The starting design is a 69-residue minibinder, and modelling finds no settled place for it on its target, a protein-L-isoaspartate(D-aspartate) O-methyltransferase from Streptomyces (the sequence may cover just one domain). Every structure here is computed, and each verdict on binding is drawn from those structures without any measurement.

Target sequence: MHFTGPVEFMKLRAQRLPTRDFTQYTAAGLESGDTSSTAVTETEWDGGAFSALDFAIGLRVRDCVRIPGPREDGARVTWFYSLRDPSWACLAFVDGQDMASVWQGGDRRLWDDIEAAVKWWQQAGHPGHERFGLTVTAEGQQAWLDNPTQSWTL

Starting binder: MKVYFVSNIPGVPAELNEELAELLDELSEALREGDKERKEEVIEKILDVFEKMKEYNPGVPVAFSVEDQ

This is the structural model for those sequences.
């Protein structure tokens, strides 16, 4: 199979990944990657397809996709993938638990990058799309929040 | 090197995101070449794509600016 775009990659990854077996994910995390926990809650992504957080993460963590699984048995498993290297993260959001379980692996600690973006977004006051900007130059694109002189290269 | 806007604006069809990425690359090229007419044409097309994207994600567009040399 030859991948030709991010949508095709996501479909194949989603089809191959277990999304319902928390015992499976816990065991895989202990054996195939690093385990940890996070205080980031699933409600940070409220808004569905129009989540302000997904947009903000996309400006900070390039070529990363989020694939939430179905909610089953009082929990939701969510996957994050890098499209440019084999890095991945898996989070389990379980009802009644203050902390979500985290598994991550591959070339990068992808969740560490994503969590840093979430904390940055929280500290900025949960900015919506309208506070972000894009500057296009001869060299490429730069993103910014509020102040176009404080930008980062995309 | 290819210029990228964030790989996908959430909730927007892939073809609109791809069109935006191509237009942003074209804009960078027009700026590099000093082609003012092409720059203005491409900016207008980008704004049109943003208007189409609003049907799917009301948080679009972000603030957008262009820096000439």
């Amino acid at each position: 199979m030859h991948f030709t775009g991010p949508v095709e990659f996501m479909k194949l990854r989603a089809q191959r990944l277990p999304t319902r077996d928390f015992t499976q994910y816990t065991a895989a995390g202990l054996e195939s990657g690093d385990t940890s926990s996070t205080a980031v809650t699933e409600t940070e992504w409220d808004g569905g397809a129009f989540s302000a957080l997904d947009f903000a993460i996309g400006l900070r963590v390039r070529d990363c996709v989020r694939i939430p699984g179905p909610r089953e048995d009082g929990a939701r498993v969510t996957w994050f993938y890098s499209l440019r290297d084999p890095s991945w993260a898996c989070l389990a959001f379980v009802d009644g638990q203050d902390m979500a379980s985290v598994w991550q692996g591959g070339d990068r600690r992808l969740w560490d990058d994503i969590e840093a973006a979430v904390k940055w977004w929280q500290q900025a006051g949960h900015p919506g799309h309208e506070r972000f900007g894009l500057t296009v130059t001869a060299e490429g694109q730069q993103a910014w929040l509020d102040n176009p002189t404080q930008s980062w290269t995309l | 090197m290819k210029v990228y806007f964030v790989s996908n604006i959430p909730g927007v069809p892939a073809e609109l995101n791809e069109e935006l990425a191509e237009l942003l690359d074209e804009l960078s090229e027009a700026l590099r070449e000093g082609d003012k007419e092409r720059k203005e044409e491409v900016i207008e097309k980008i704004l049109d794509v943003f208007e189409k994207m609003k049907e799917y994600n009301p948080g679009v567009p972000v603030a957008f600016s262009v820096e000439d040399q």

Each round makes one or more replacements in the baseline, the best binder so far, and compares the result with it.

What does Phe64→Leu do in the binder's second strand? Predicted binding stays about the same. Leucine keeps the position hydrophobic while giving up the aromatic ring, but neither version docks reliably, so there are no trustworthy contacts to compare. The starting design remains the baseline.

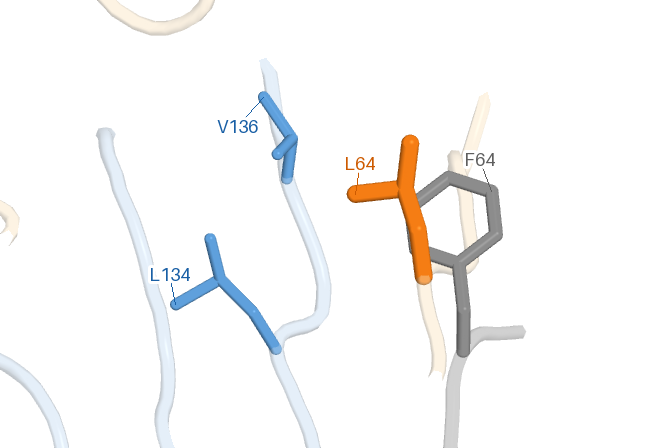
Phe64→Leu is shown near target Leu134 and Val136, with the old side chain in gray, the new one in orange and target residues in blue. These views use one predicted model apiece and draw its polar contacts as dashes; the text counts only contacts that most of the models share.

How does the binder respond to Asn57→Gln + Ser65→Thr, in a loop and the second strand? The pair is predicted to leave the stability of the complex essentially unchanged. Both replacements keep their polar group and add one carbon, and the binder's placement remains uncertain. Neither is carried forward.

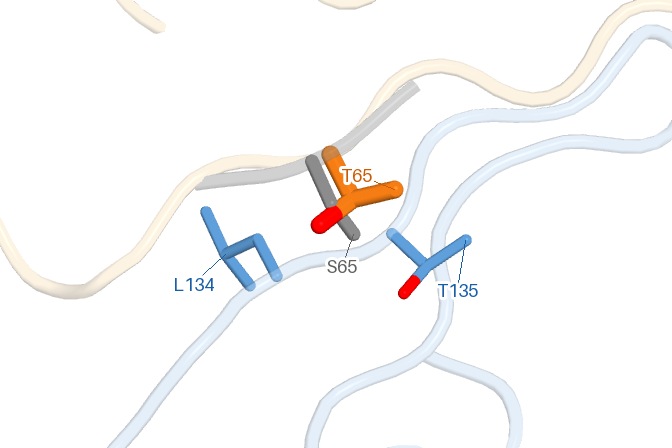
Ser65→Thr is shown with target Leu134 and Thr135.

What happens with Val6→Pro + Ser7→Trp, in the loop after the first strand? Predicted binding is far stronger. The previously unplaced binder now has a defined site. Its Pro6 rests against target Arg62 and Leu154, while its Trp7 lies among target Phe55, Leu59, Gly133, Leu134, Ala143 and Leu154.

That largely hydrophobic pocket plausibly suits a broad indole ring much better than a small, polar serine, and proline may help by restricting the loop's shape. This round alone cannot divide the credit between them. Both enter the baseline.

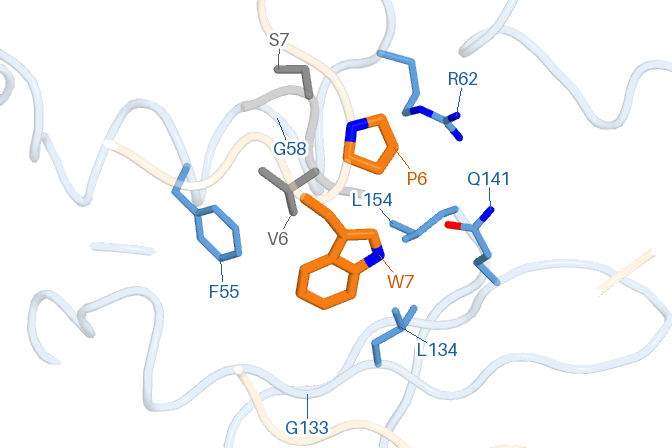
Ser7→Trp + Val6→Pro is shown with target Phe55, Gly58, Arg62, Gly133, Leu134, Gln141 and Leu154, the old binder laid onto the new pose.

Staying at that site, what is the effect of Trp7→Phe? It is predicted to destabilize the complex. Of the target residues that surround the tryptophan, phenylalanine keeps only Leu59 and Leu134. Binder Leu24, through its backbone, and Ser28 gain hydrogen bonds to target Gln141, but these evidently do not make up the difference. The pocket seems to need the reach of the larger ring system, and Trp7 stays.

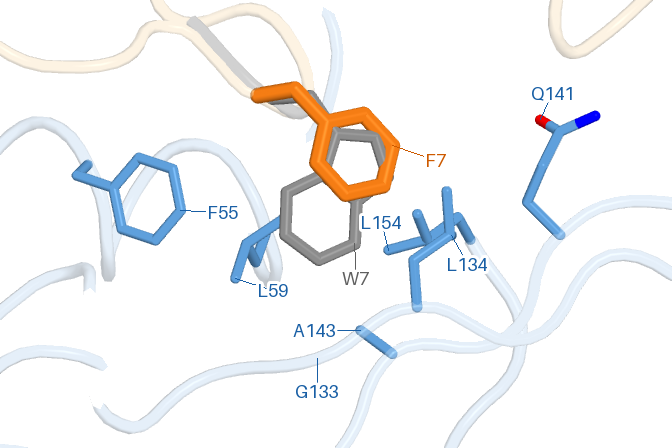
Trp7→Phe is shown with target Phe55, Leu59, Gly133, Leu134, Gln141, Ala143 and Leu154.

And what of Pro6→Val, which restores the starting residue next door? Predicted binding is weaker. Valine touches target Phe55 in place of proline's partners, Arg62 and Leu154, and binder Phe64 picks up a contact with target Val136. Since Trp7 is present in both designs, this comparison shows that proline makes a contribution of its own, perhaps by holding the loop in a shape that fits. The baseline keeps Pro6.

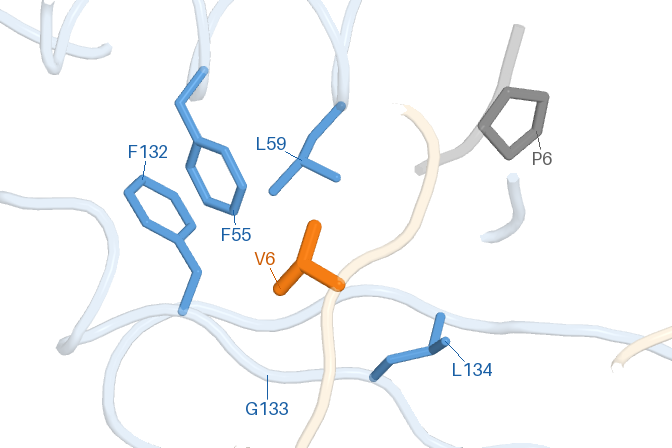
Pro6→Val is shown with target Phe55, Leu59, Phe132, Gly133 and Leu134, the old binder laid onto the new pose.

How does Lys2→His fare in the first strand? It is predicted to stabilize the complex greatly. The lysine lies against target Asp54 and forms a backbone hydrogen bond with target Arg66. Histidine keeps that bond, adds one to the backbone of target Gly48, and nestles against target Ala49, Phe50 and Arg66. Binder Asn8 also comes into contact with target Phe50.

A compact ring that can both pack and hydrogen-bond appears to suit this target loop better than a long, flexible cation, even with an aspartate nearby. His2 joins the baseline.

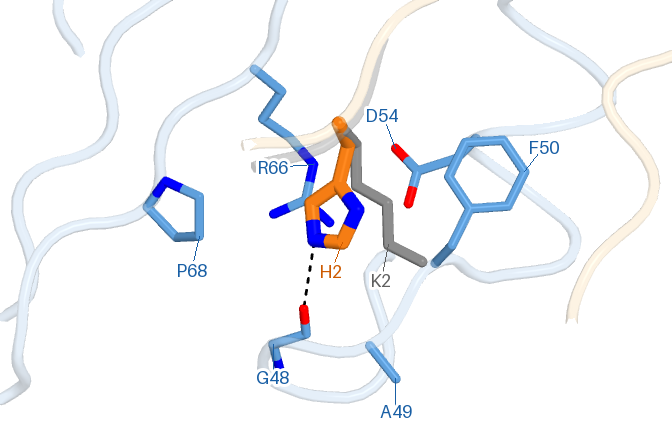
Lys2→His is shown with target Gly48, Ala49, Phe50, Asp54, Arg66 and Pro68.

Two places along the same strand, what follows from Tyr4→Thr? Predicted binding is much weaker. Tyrosine hydrogen-bonds to target Trp45 and Asp54, lies against target Asp54, Ile57, Cys64, Arg66 and Phe80, and pairs its backbone with target Asp63 and Cys64. Threonine keeps hold of Cys64 alone, and binder His2 and Asn8 both lose target Phe50.

Although threonine has a hydroxyl and is comfortable in strands, it is probably too short to fill this site. Tyr4 is retained.

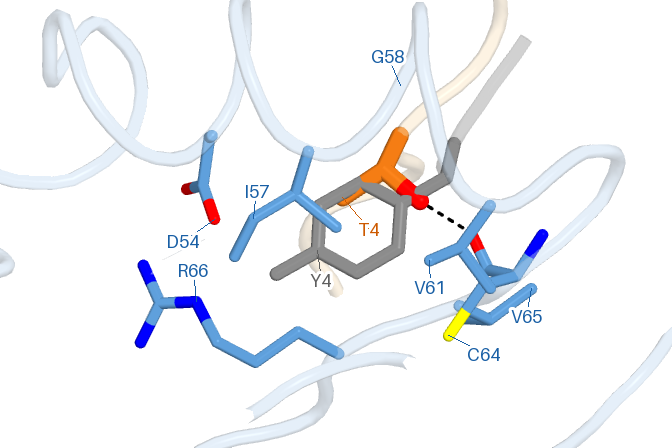
Tyr4→Thr is shown with target Asp54, Ile57, Gly58, Val61, Cys64, Val65 and Arg66.

What does Pro10→Phe bring to the loop that carries Trp7? The model predicts a sharply destabilized complex. Proline sits against target Phe50 and His129, whereas phenylalanine only grazes those residues and target Ser51, and the binder moves on the surface. Binder Trp7 loses its contact with target Ala143 and a hydrogen bond to target Gln141, and binder His2 loses target Phe50.

Some contacts are gained, with binder Ile9 reaching target Phe55 and binder Leu24 and Ser28 bonding to target Gln141. Even so, the likely reading is that this spot favors proline's compact shape or fixed backbone, and the replacement is dropped.

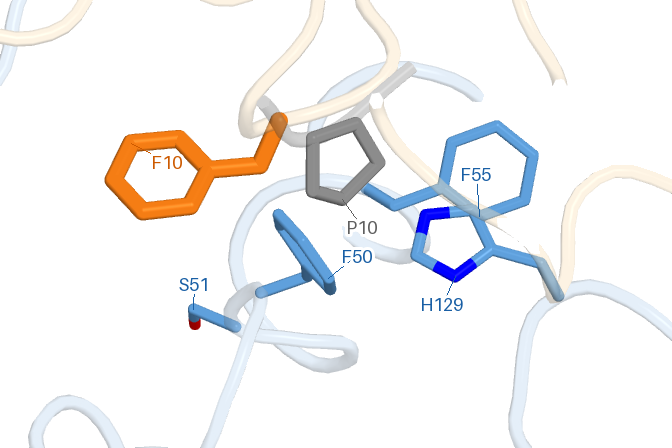
Pro10→Phe is shown with target Phe50, Ser51, Phe55 and His129.

Where does Pro6→Met + Glu67→Gln lead? It leads to far weaker predicted binding. The binder repositions, and Met6 leaves target Arg62 and Leu154 for Asp54, Ile57, Cys64, Arg66 and Phe80, the site that binder Tyr4 fills in the baseline. This suggests that the first strand has slipped out of register, and indeed binder His2 loses target Phe50 and Arg66.

In the second strand, Gln67 keeps the backbone bond to target Val136 but lacks the glutamate's contacts with target Thr135 and Thr137. Losing proline fits the earlier valine result, though either replacement could contribute here. Neither is kept.

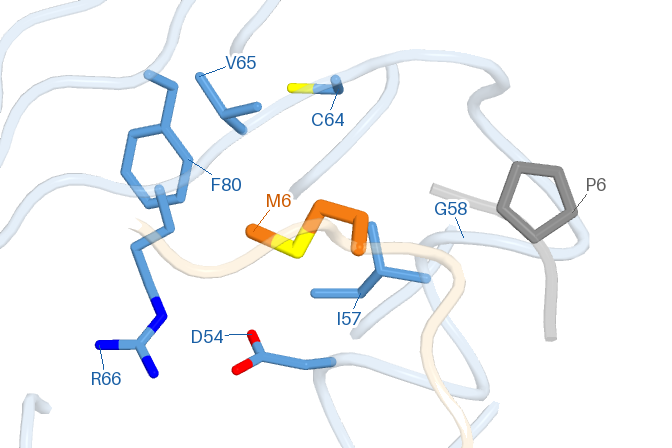
Pro6→Met is shown with target Asp54, Ile57, Gly58, Cys64, Val65, Arg66 and Phe80, the old binder laid onto the new pose.

What is the outcome of Tyr4→Asp? This replacement is predicted to destabilize the complex severely. The tyrosine's packing and hydrogen bonds disappear, and the aspartate ends up close to target Asp63, which carries the same negative charge. The binder sits differently and its His2 loses target Phe50 and Arg66, despite new contacts from binder Trp7 to target Phe132 and binder Arg32 to target Ala138.

Repulsion may add to the cost, but neutral threonine also does badly, so the missing ring is the simpler shared explanation. The baseline is unchanged.

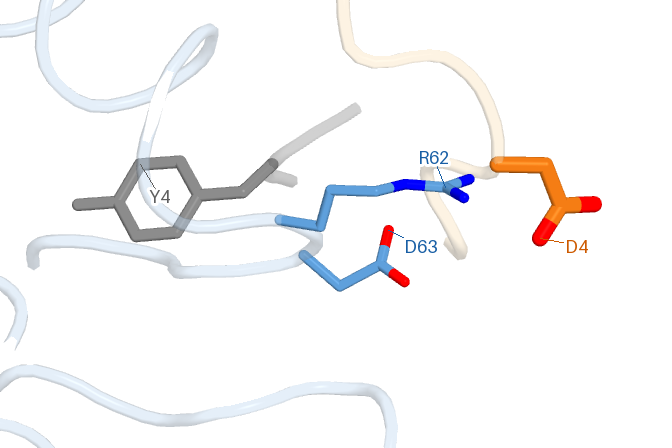
Tyr4→Asp is shown with target Arg62 and Asp63, the old binder laid onto the new pose.

How do Ile9→Val + Leu24→Phe, in the loop and the first helix, work out together? Predicted binding falls a long way. Isoleucine only brushes target Phe55 and His129, and valine settles against His129 alone. Phe24 meets the same target residues as leucine, Leu134 and Gln141, while binder Phe64 trades target Leu134 for Val136 and binder Arg32 gains target Ala138.

The bulkier residue at position 24 might crowd its surroundings, but these modest contact changes do not explain so large a loss or single out either replacement. Both are discarded.

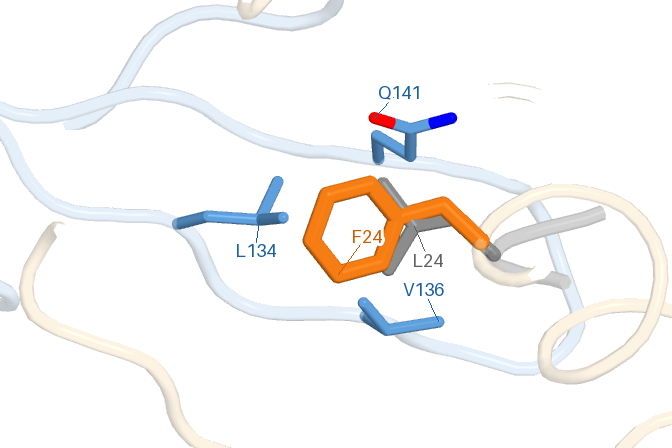
Leu24→Phe is shown with target Leu134, Val136 and Gln141.

What about Tyr4→Phe + Ser28→Lys? Predicted binding hardly changes. Phenylalanine gives up the hydrogen bonds to target Trp45 and Asp54, yet keeps the tyrosine's packing and backbone pairing and also touches target Gly58 and Val65. In the helix, serine's bonds to the backbone of target Thr137 and Gly140 give way to lysine lying along target Ala138, Glu139 and Gly140, and binder Arg32 loses its bond to target Ala138.

Taken with the threonine and aspartate results, this suggests that the ring at position 4 matters more than the hydroxyl, although the two replacements could be offsetting each other. The baseline keeps Tyr4 and Ser28.

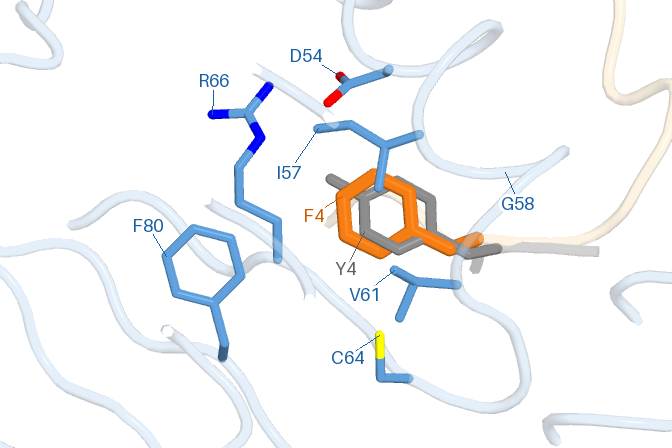
Tyr4→Phe is shown with target Asp54, Ile57, Gly58, Val61, Cys64, Arg66 and Phe80.

Back in the loop, what does Ile9→Phe do? It is predicted to stabilize the complex. Where isoleucine makes only glancing contact with target Phe55 and His129, phenylalanine sits firmly against both. Its longer, flat side chain probably closes the gap to these two aromatic neighbors. The same residue is costly at position 10, which shows how local such preferences are. Phe9 becomes part of the baseline.

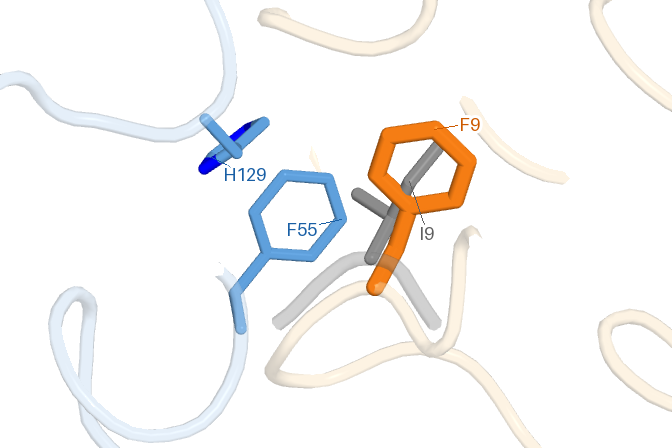
Ile9→Phe is shown with target Phe55 and His129.

At the binder's N-terminus, how does Met1→Gly turn out? Predicted binding is about as strong as before. Methionine touches target Ala14, Val65 and Ile67, while glycine merely skims target Val65, Arg66 and Ile67, and binder Val3 loses target Val65. These contacts at the end of the chain apparently count for little. With nothing gained, Met1 stays.

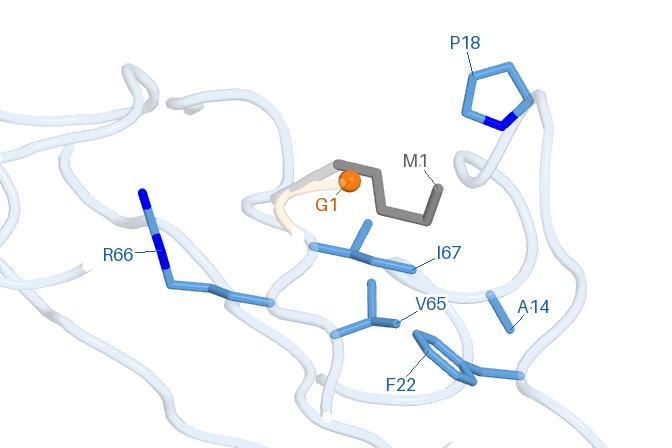
Met1→Gly is shown with target Ala14, Pro18, Phe22, Val65, Arg66 and Ile67.

What comes of Ala21→Arg in the first helix? The predicted stability of the complex holds roughly level. Neither residue makes a lasting contact with the target, which probably explains why added length and charge matter so little. Binder Phe5 gains a contact with target Asp63 to no clear benefit, and the baseline stands.

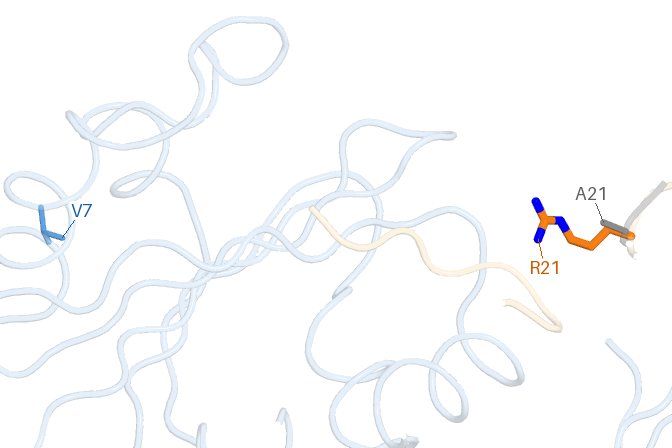
Ala21→Arg is shown with target Val7.

How does the complex take Gly59→Asn, in a binder loop? Predicted binding is neither clearly stronger nor weaker. Glycine lightly touches target His129 and Glu130, whereas asparagine rests against His129, which binder Pro10 now contacts too. A little more contact here seems to be worth little, and the replacement is not adopted.

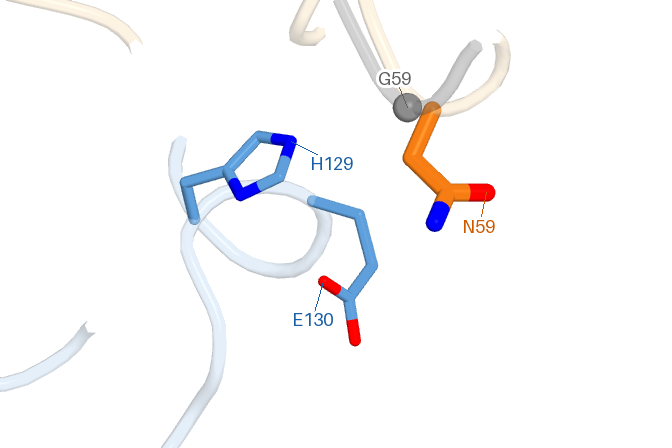
Gly59→Asn is shown with target His129 and Glu130.

The best design overall is therefore the starting binder with Lys2→His + Val6→Pro + Ser7→Trp + Ile9→Phe. Its predicted binding is far stronger than at the start, and its interface is modelled with confidence.

Final binder: MHVYFPWNFPGVPAELNEELAELLDELSEALREGDKERKEEVIEKILDVFEKMKEYNPGVPVAFSVEDQ

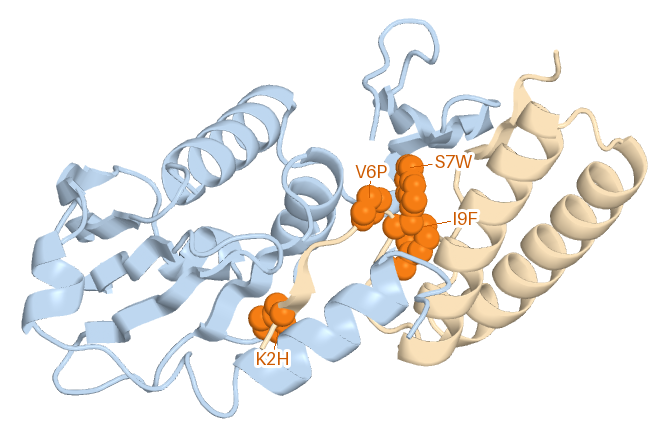
The whole final complex is shown with the target in pale blue, the binder in pale orange and the side chains that differ from the start as orange spheres.

For this target, the predictions favor a binder that pairs its backbone with two target strands, around Asp63 to Arg66 and Leu134 to Val136, and fills the neighboring pockets with rings. Binder position 4 calls for an aromatic side chain against target Ile57, Cys64 and Phe80, with tyrosine's hydroxyl apparently optional. Position 7 favors tryptophan among target Phe55, Leu59, Leu134 and Ala143. Histidine at position 2 suits the target loop from Gly48 to Phe50, phenylalanine at 9 suits target Phe55 and His129, and prolines at 6 and 10 seem to keep the binder's loop in shape.

Binder Leu24, Leu27 and Leu31 add hydrophobic contacts along the target stretch from Leu134 to Gln141, though none is tested alone, while positions 1, 21 and 59 tolerate the replacements tried. The predictions argue against a small or acidic residue at position 4, a smaller ring at 7, and giving up either proline.